# Nanobody swaps against ribosomal protein uL24

The surface covered by the nanobody was a patch of short strands and adjoining loops on bacterial uL24, a protein of the large ribosomal subunit. It mixed exposed hydrophobic side chains with small polar residues and basic ones.

Target sequence: MKIKKDDNVLVIAGKDRGKTGKVRLVYTAKNRVLVDGVNMAKKHSKARGQVKQAGIIEREAPIEASNVMLLCSKCNKPSRLGDRRLADGKKVRVCKSCGEVID

Starting nanobody: EVQLLESGGGEVQPGGSLRLSCAASGFTLDDFLMSWYRQAPGKQREWVSHIFNPTLRLYAESVKGRFTISRDNAKNTLYLQMSSLRAEDTAVYYCARIEFGSHGAEQVWGQGTLVTVKP

Each chain was numbered sequentially, without an antibody numbering scheme. At the start, the binder's CDR2 and nearby framework covered target L10, I12, R17 and G18. CDR1 and CDR2 met the target stretch from N76 to P78, and CDR3 reached target N8, K22, L71 to S73, and N76.

All structures and effects on binding were computed, not measured. Each candidate was compared with the reference, the best design so far, and its swaps were carried forward only if it replaced that reference.

## 1. L33I+G104V

L33I+G104V was predicted to diminish binding. In the reference, binder L33 in CDR1 rested against target L10 and P78, while G104 in CDR3 grazed target N8 and K22. The candidate could not be placed reliably, so no new contacts explained the loss.

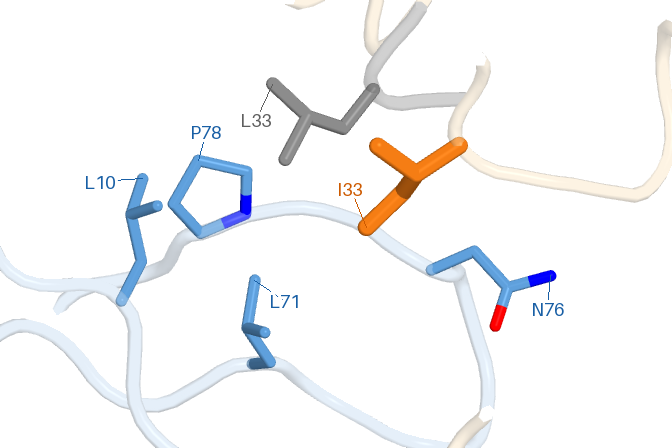
L33I beside target L10, L71, N76 and P78, with the old side chain gray, the new one orange and target residues blue. Each close-up shows one of several predicted models, with close polar atoms joined by dashes; the text follows the consensus of the predictions, so the two can differ.

## 2. F52D+T55D

With F52D+T55D, predicted binding was greatly reduced. Binder F52 in CDR2 had lain against target K77 and P78, whereas T55 had no lasting contact. No dependable pose emerged. Aspartate might seem a natural partner for lysine, but it offers little nonpolar surface and is costly to bury, which may have outweighed any attraction.

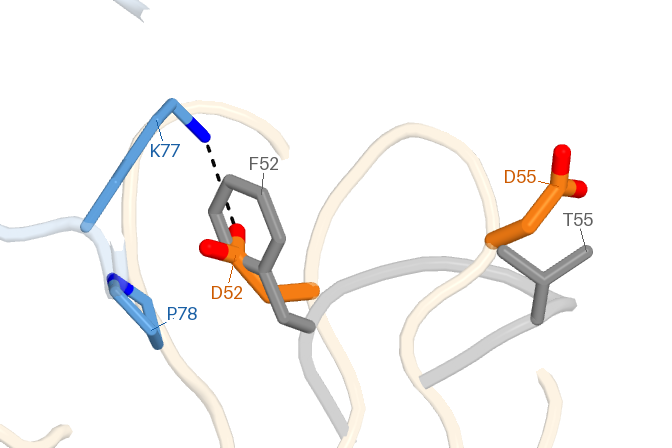
F52D+T55D with target K77 and P78.

## 3. A105I+Q107Y

The CDR3 pair A105I+Q107Y was expected to help and became the reference. Where alanine had only brushed target N8 and T20, isoleucine settled against both. Binder Y107 formed a hydrogen bond to target T20 that glutamine had not made. The larger side chains plausibly covered these strands better, although binder L33 lost target L10 and binder F100 lost target N8.

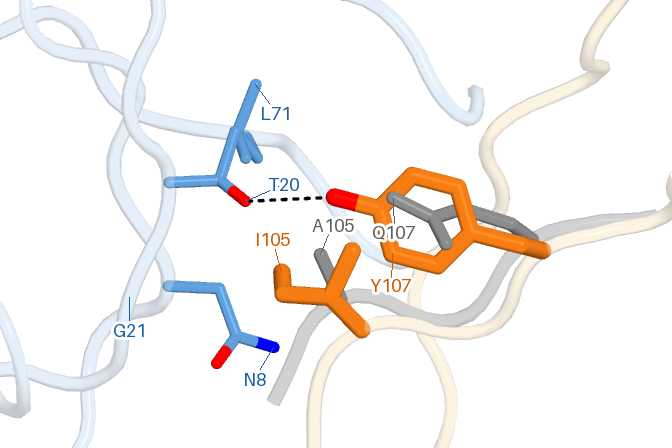
A105I+Q107Y with target N8, T20, G21 and L71.

## 4. F32S+L56F

F32S+L56F improved predicted binding, and both swaps were kept. Serine gave up the contact between binder F32 and target N76. In CDR2, leucine had reached only target P78, but phenylalanine spanned L10, M69 and P78, a hydrophobic patch suited to a broad ring. Binder I105 also gained target L71. The ring was the likelier contributor, though neither swap was tested alone.

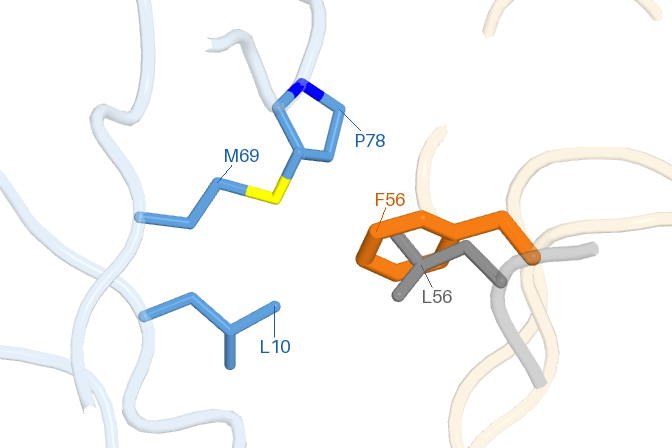
L56F with target L10, M69 and P78.

## 5. F52D+E106T

F52D+E106T was expected to hurt badly. Binder F52 had leaned on target K77 and P78, E106 had no regular partner, and the candidate's placement was uncertain. A second large loss involving F52D pointed to that swap as the probable cause.

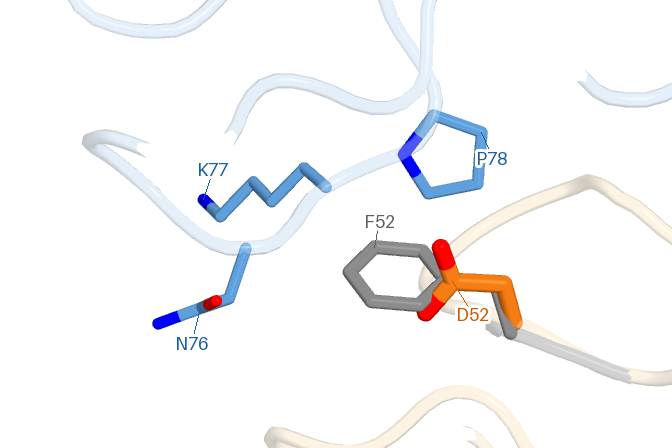
F52D laid onto the earlier design's pose, with target N76, K77 and P78.

## 6. I105T+Y107L

I105T+Y107L left predicted binding about unchanged, and the reference stood. Threonine, branched like isoleucine, stayed against target N8, T20 and G21. It lost target L71 but added hydrogen bonds to T20 and the G21 backbone. These may have offset the bond to target T20 that disappeared with binder Y107.

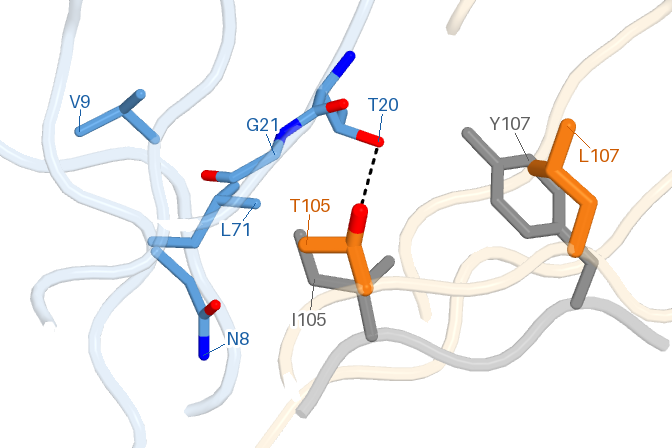
I105T+Y107L with target N8, V9, T20, G21 and L71.

## 7. G101T+I105A

For G101T+I105A, predicted binding was reduced. Binder T101 gained a backbone hydrogen bond to target N8, which glycine had only skimmed. Alanine, however, surrendered isoleucine's contacts with target N8, G21 and L71 and scarcely reached T20. Since binder Y107 was still present, the loss suggested that I105 mattered in itself.

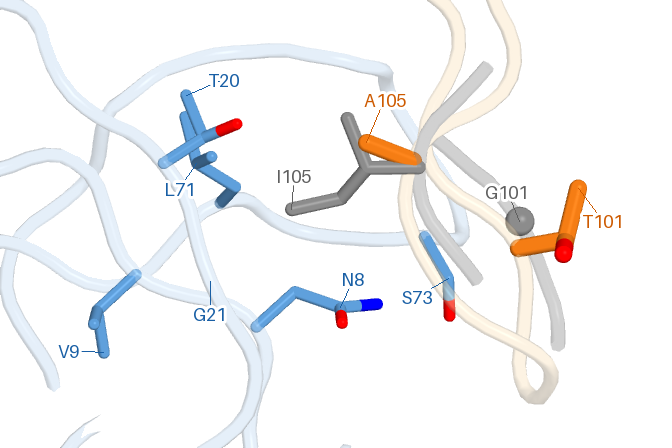
G101T+I105A with target N8, T20, G21, L71 and S73.

## 8. Y59F+G101R

Y59F+G101R made little difference to predicted binding and was not kept. Binder residue 59 bonded to target R17 through its backbone, so that link survived removal of the hydroxyl. Binder R101 gained a backbone hydrogen bond to target N8, but its charged group found no steady partner, and binder I105 lost target L71.

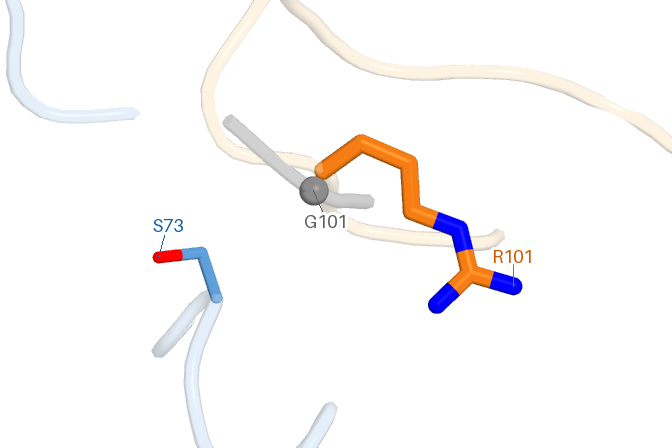
G101R with target S73.

## 9. F52M+I105S

F52M+I105S was predicted to diminish binding. Methionine preserved phenylalanine's contacts with target K77 and P78, whereas serine retained only a faint touch on target N8 from isoleucine's footprint. As with alanine, a small residue at binder position 105 seemed the likelier problem, despite a new backbone hydrogen bond from binder I98 to target N76.

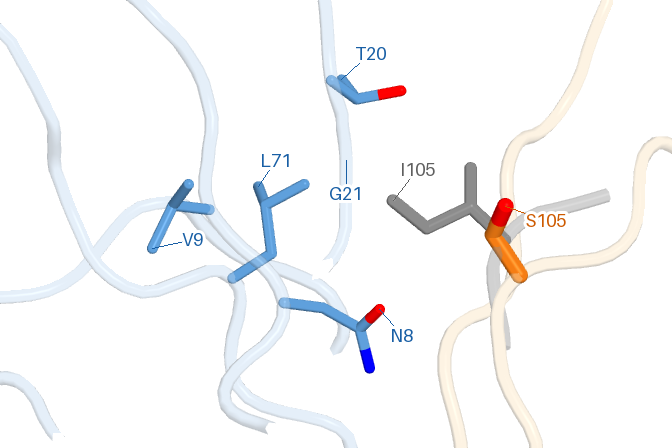
I105S with target N8, V9, T20, G21 and L71.

## 10. F52Q+F100Q

After F52Q+F100Q, predicted binding was essentially level, so the reference stayed. Binder Q52 still lay along target K77 and P78. Binder F100 had contacted target L71, N76 and K77; glutamine kept L71 and hydrogen-bonded to target N8, N76 and the backbones of L71 and C72. The backbone of binder I98 also bonded to target N76. Polar contacts apparently could substitute for aromatic packing here.

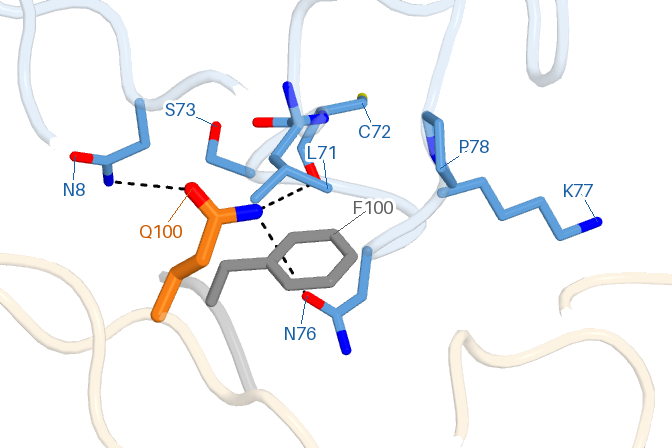
F100Q with target N8, L71, C72, N76 and K77.

## 11. I105H+Y107I

I105H+Y107I was expected to hurt. Histidine hydrogen-bonded to target T20 but lost the close fit against N8, T20, G21 and L71, and binder I107 could not replace tyrosine's bond to target T20. The contrast with threonine in candidate 6 suggested that a hydrogen bond from position 105 was insufficient without packing.

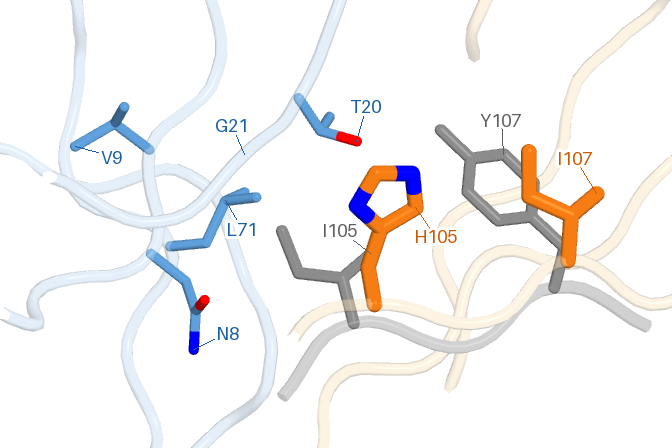
I105H+Y107I with target N8, V9, T20, G21 and L71.

## 12. I105Y+Y107N

I105Y+Y107N sharply reduced predicted binding. Binder Y105 still covered target N8, T20 and G21 and bonded to the G21 backbone, but lost L71. Binder N107 dropped the bond to target T20. These contacts resembled those of candidate 6 and did not explain so large a loss.

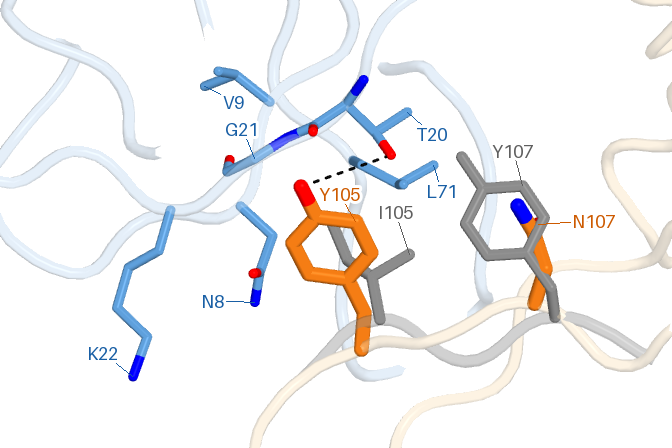
I105Y+Y107N with target N8, T20, G21, K22 and L71.

## 13. H50F+F100M

With H50F+F100M, predicted binding fell. Binder F50 touched target L10 and G18 but could not make histidine's hydrogen bond to the G18 backbone. Binder M100 traded the ring's packing against target L71, N76 and K77 for contacts with N8 and S73 and a backbone bond to N76. Either swap could have been responsible.

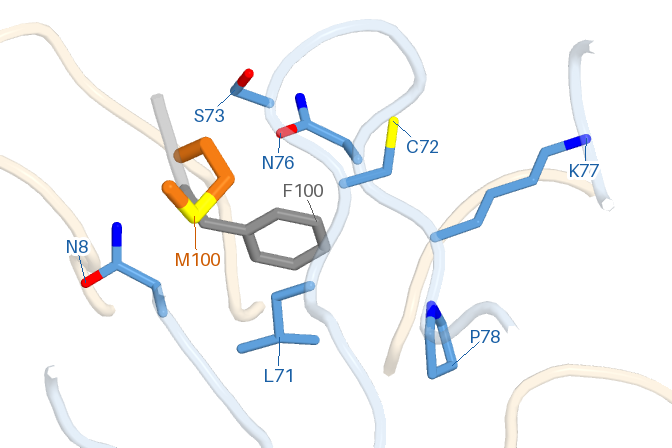
F100M with target N8, L71, S73, N76 and K77.

## 14. D31N+P54D

D31N+P54D was predicted to boost binding and became the reference. Binder D31 had hardly met target N76 and K77, whereas N31 bonded through its backbone to N76. Neither residue at binder position 54 held a steady contact, but neighboring T55 gained a hydrogen bond to target K77, perhaps because removing proline let CDR2 adjust. Binder F52 gained target N76, binder F100 exchanged target K77 for N8, and binder F56 lost target M69.

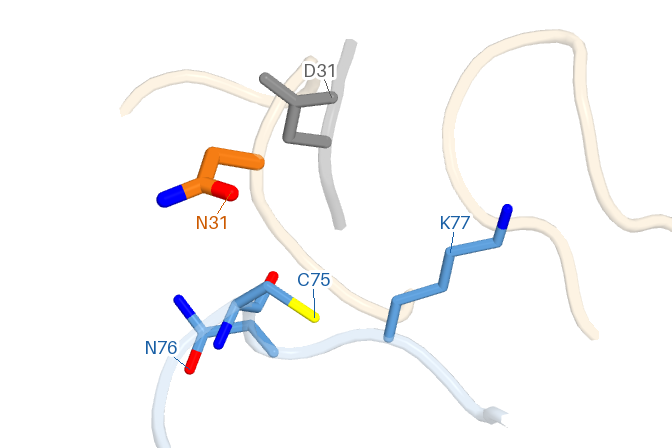
D31N with target C75, N76 and K77.

## 15. F52M+F56H

F52M+F56H was predicted to diminish binding severely. Binder residue 52 shifted from target N76 and K77 to L10 and P78, the patch that binder F56 had covered and the more polar H56 no longer held. The hydrogen bonds from binder N31 and T55 also vanished, suggesting a disturbance across both loops.

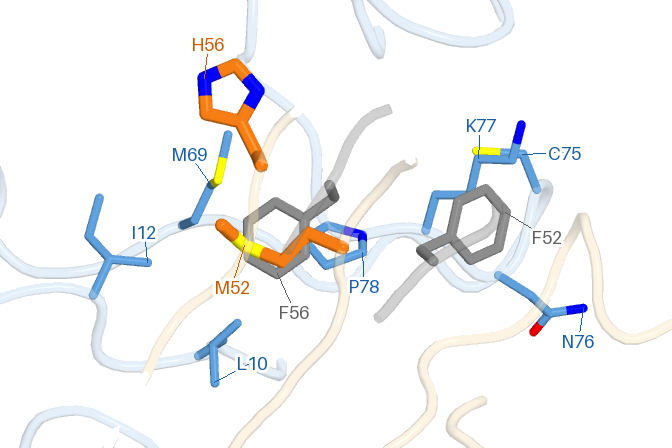
F52M+F56H with target L10, M69, N76, K77 and P78.

## 16. H50S+H103Y

H50S+H103Y reduced predicted binding. Serine lost histidine's contacts with target L10 and G18, including the backbone hydrogen bond, and binder T55 lost its bond to target K77. Binder residue 103 engaged the target in neither form, making H50S the more plausible cause.

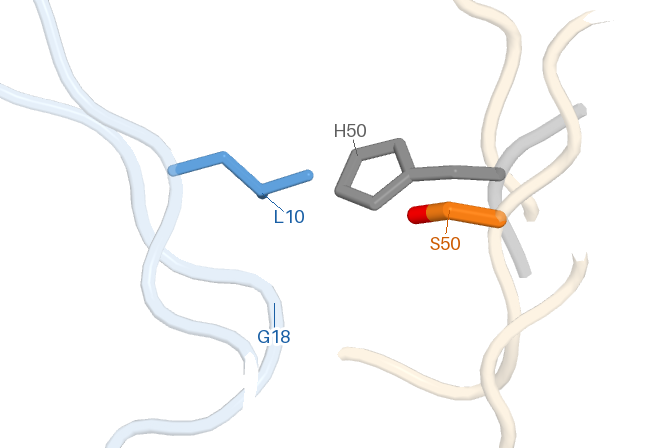
H50S with target L10 and G18.

## 17. L58Q+Y59E

L58Q+Y59E was expected to hurt greatly. Binder L58 had nestled against target I12 and R17, and the backbone of binder Y59 had bonded to R17. Lost hydrophobic cover may have outweighed any attraction between glutamate and arginine, but the modelled pose was too uncertain to tell.

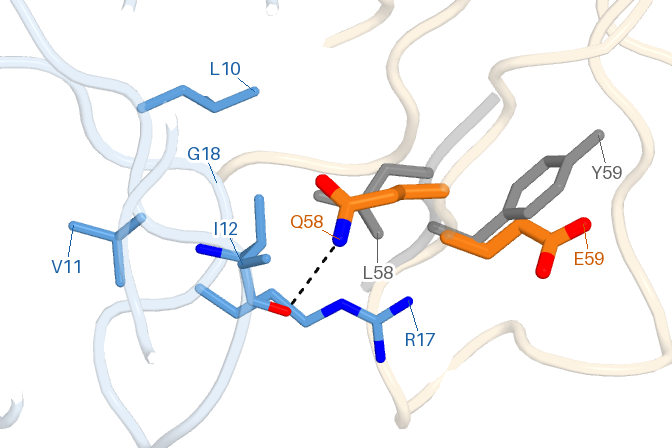
L58Q+Y59E with target L10, V11, I12, R17 and G18.

## The final design and what the target favored

Candidate 14 was the best overall, carrying D31N+F32S+P54D+L56F+A105I+Q107Y. Its predicted binding was greatly improved over the start, and its interface was modelled with confidence.

Final nanobody: EVQLLESGGGEVQPGGSLRLSCAASGFTLDNSLMSWYRQAPGKQREWVSHIFNDTFRLYAESVKGRFTISRDNAKNTLYLQMSSLRAEDTAVYYCARIEFGSHGIEYVWGQGTLVTVKP

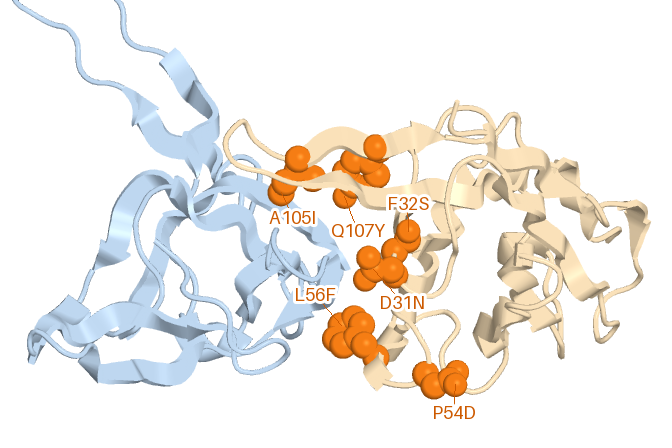
The whole final complex, with the target pale blue, the binder pale orange and side chains that differ from the start as orange spheres.

In CDR2, the predictions favored hydrophobic cover from F56 over target L10 and P78, F52 along target N76 and K77, and L58 against target I12 and R17. They also favored binder H50, which combined packing with a hydrogen bond to the target G18 backbone. Around these, binder W47 lay against target R17, binder E61 formed a salt bridge with it, and binder N31 and T55 bonded to target N76 and K77, respectively.

In CDR3, they favored a medium-sized, beta-branched residue at 105 over target N8, T20 and G21: isoleucine accompanied by binder Y107, or threonine supplying its own bond to target T20. Binder positions 52 and 100 tolerated glutamine together in place of phenylalanine.

The predictions argued most strongly against aspartate at binder position 52 and the pairs F52M+F56H, L58Q+Y59E and I105Y+Y107N. Replacing binder H50, or putting a small or aromatic residue at 105, also accompanied losses. Because every swap came paired with another, these single-position preferences remained inferences.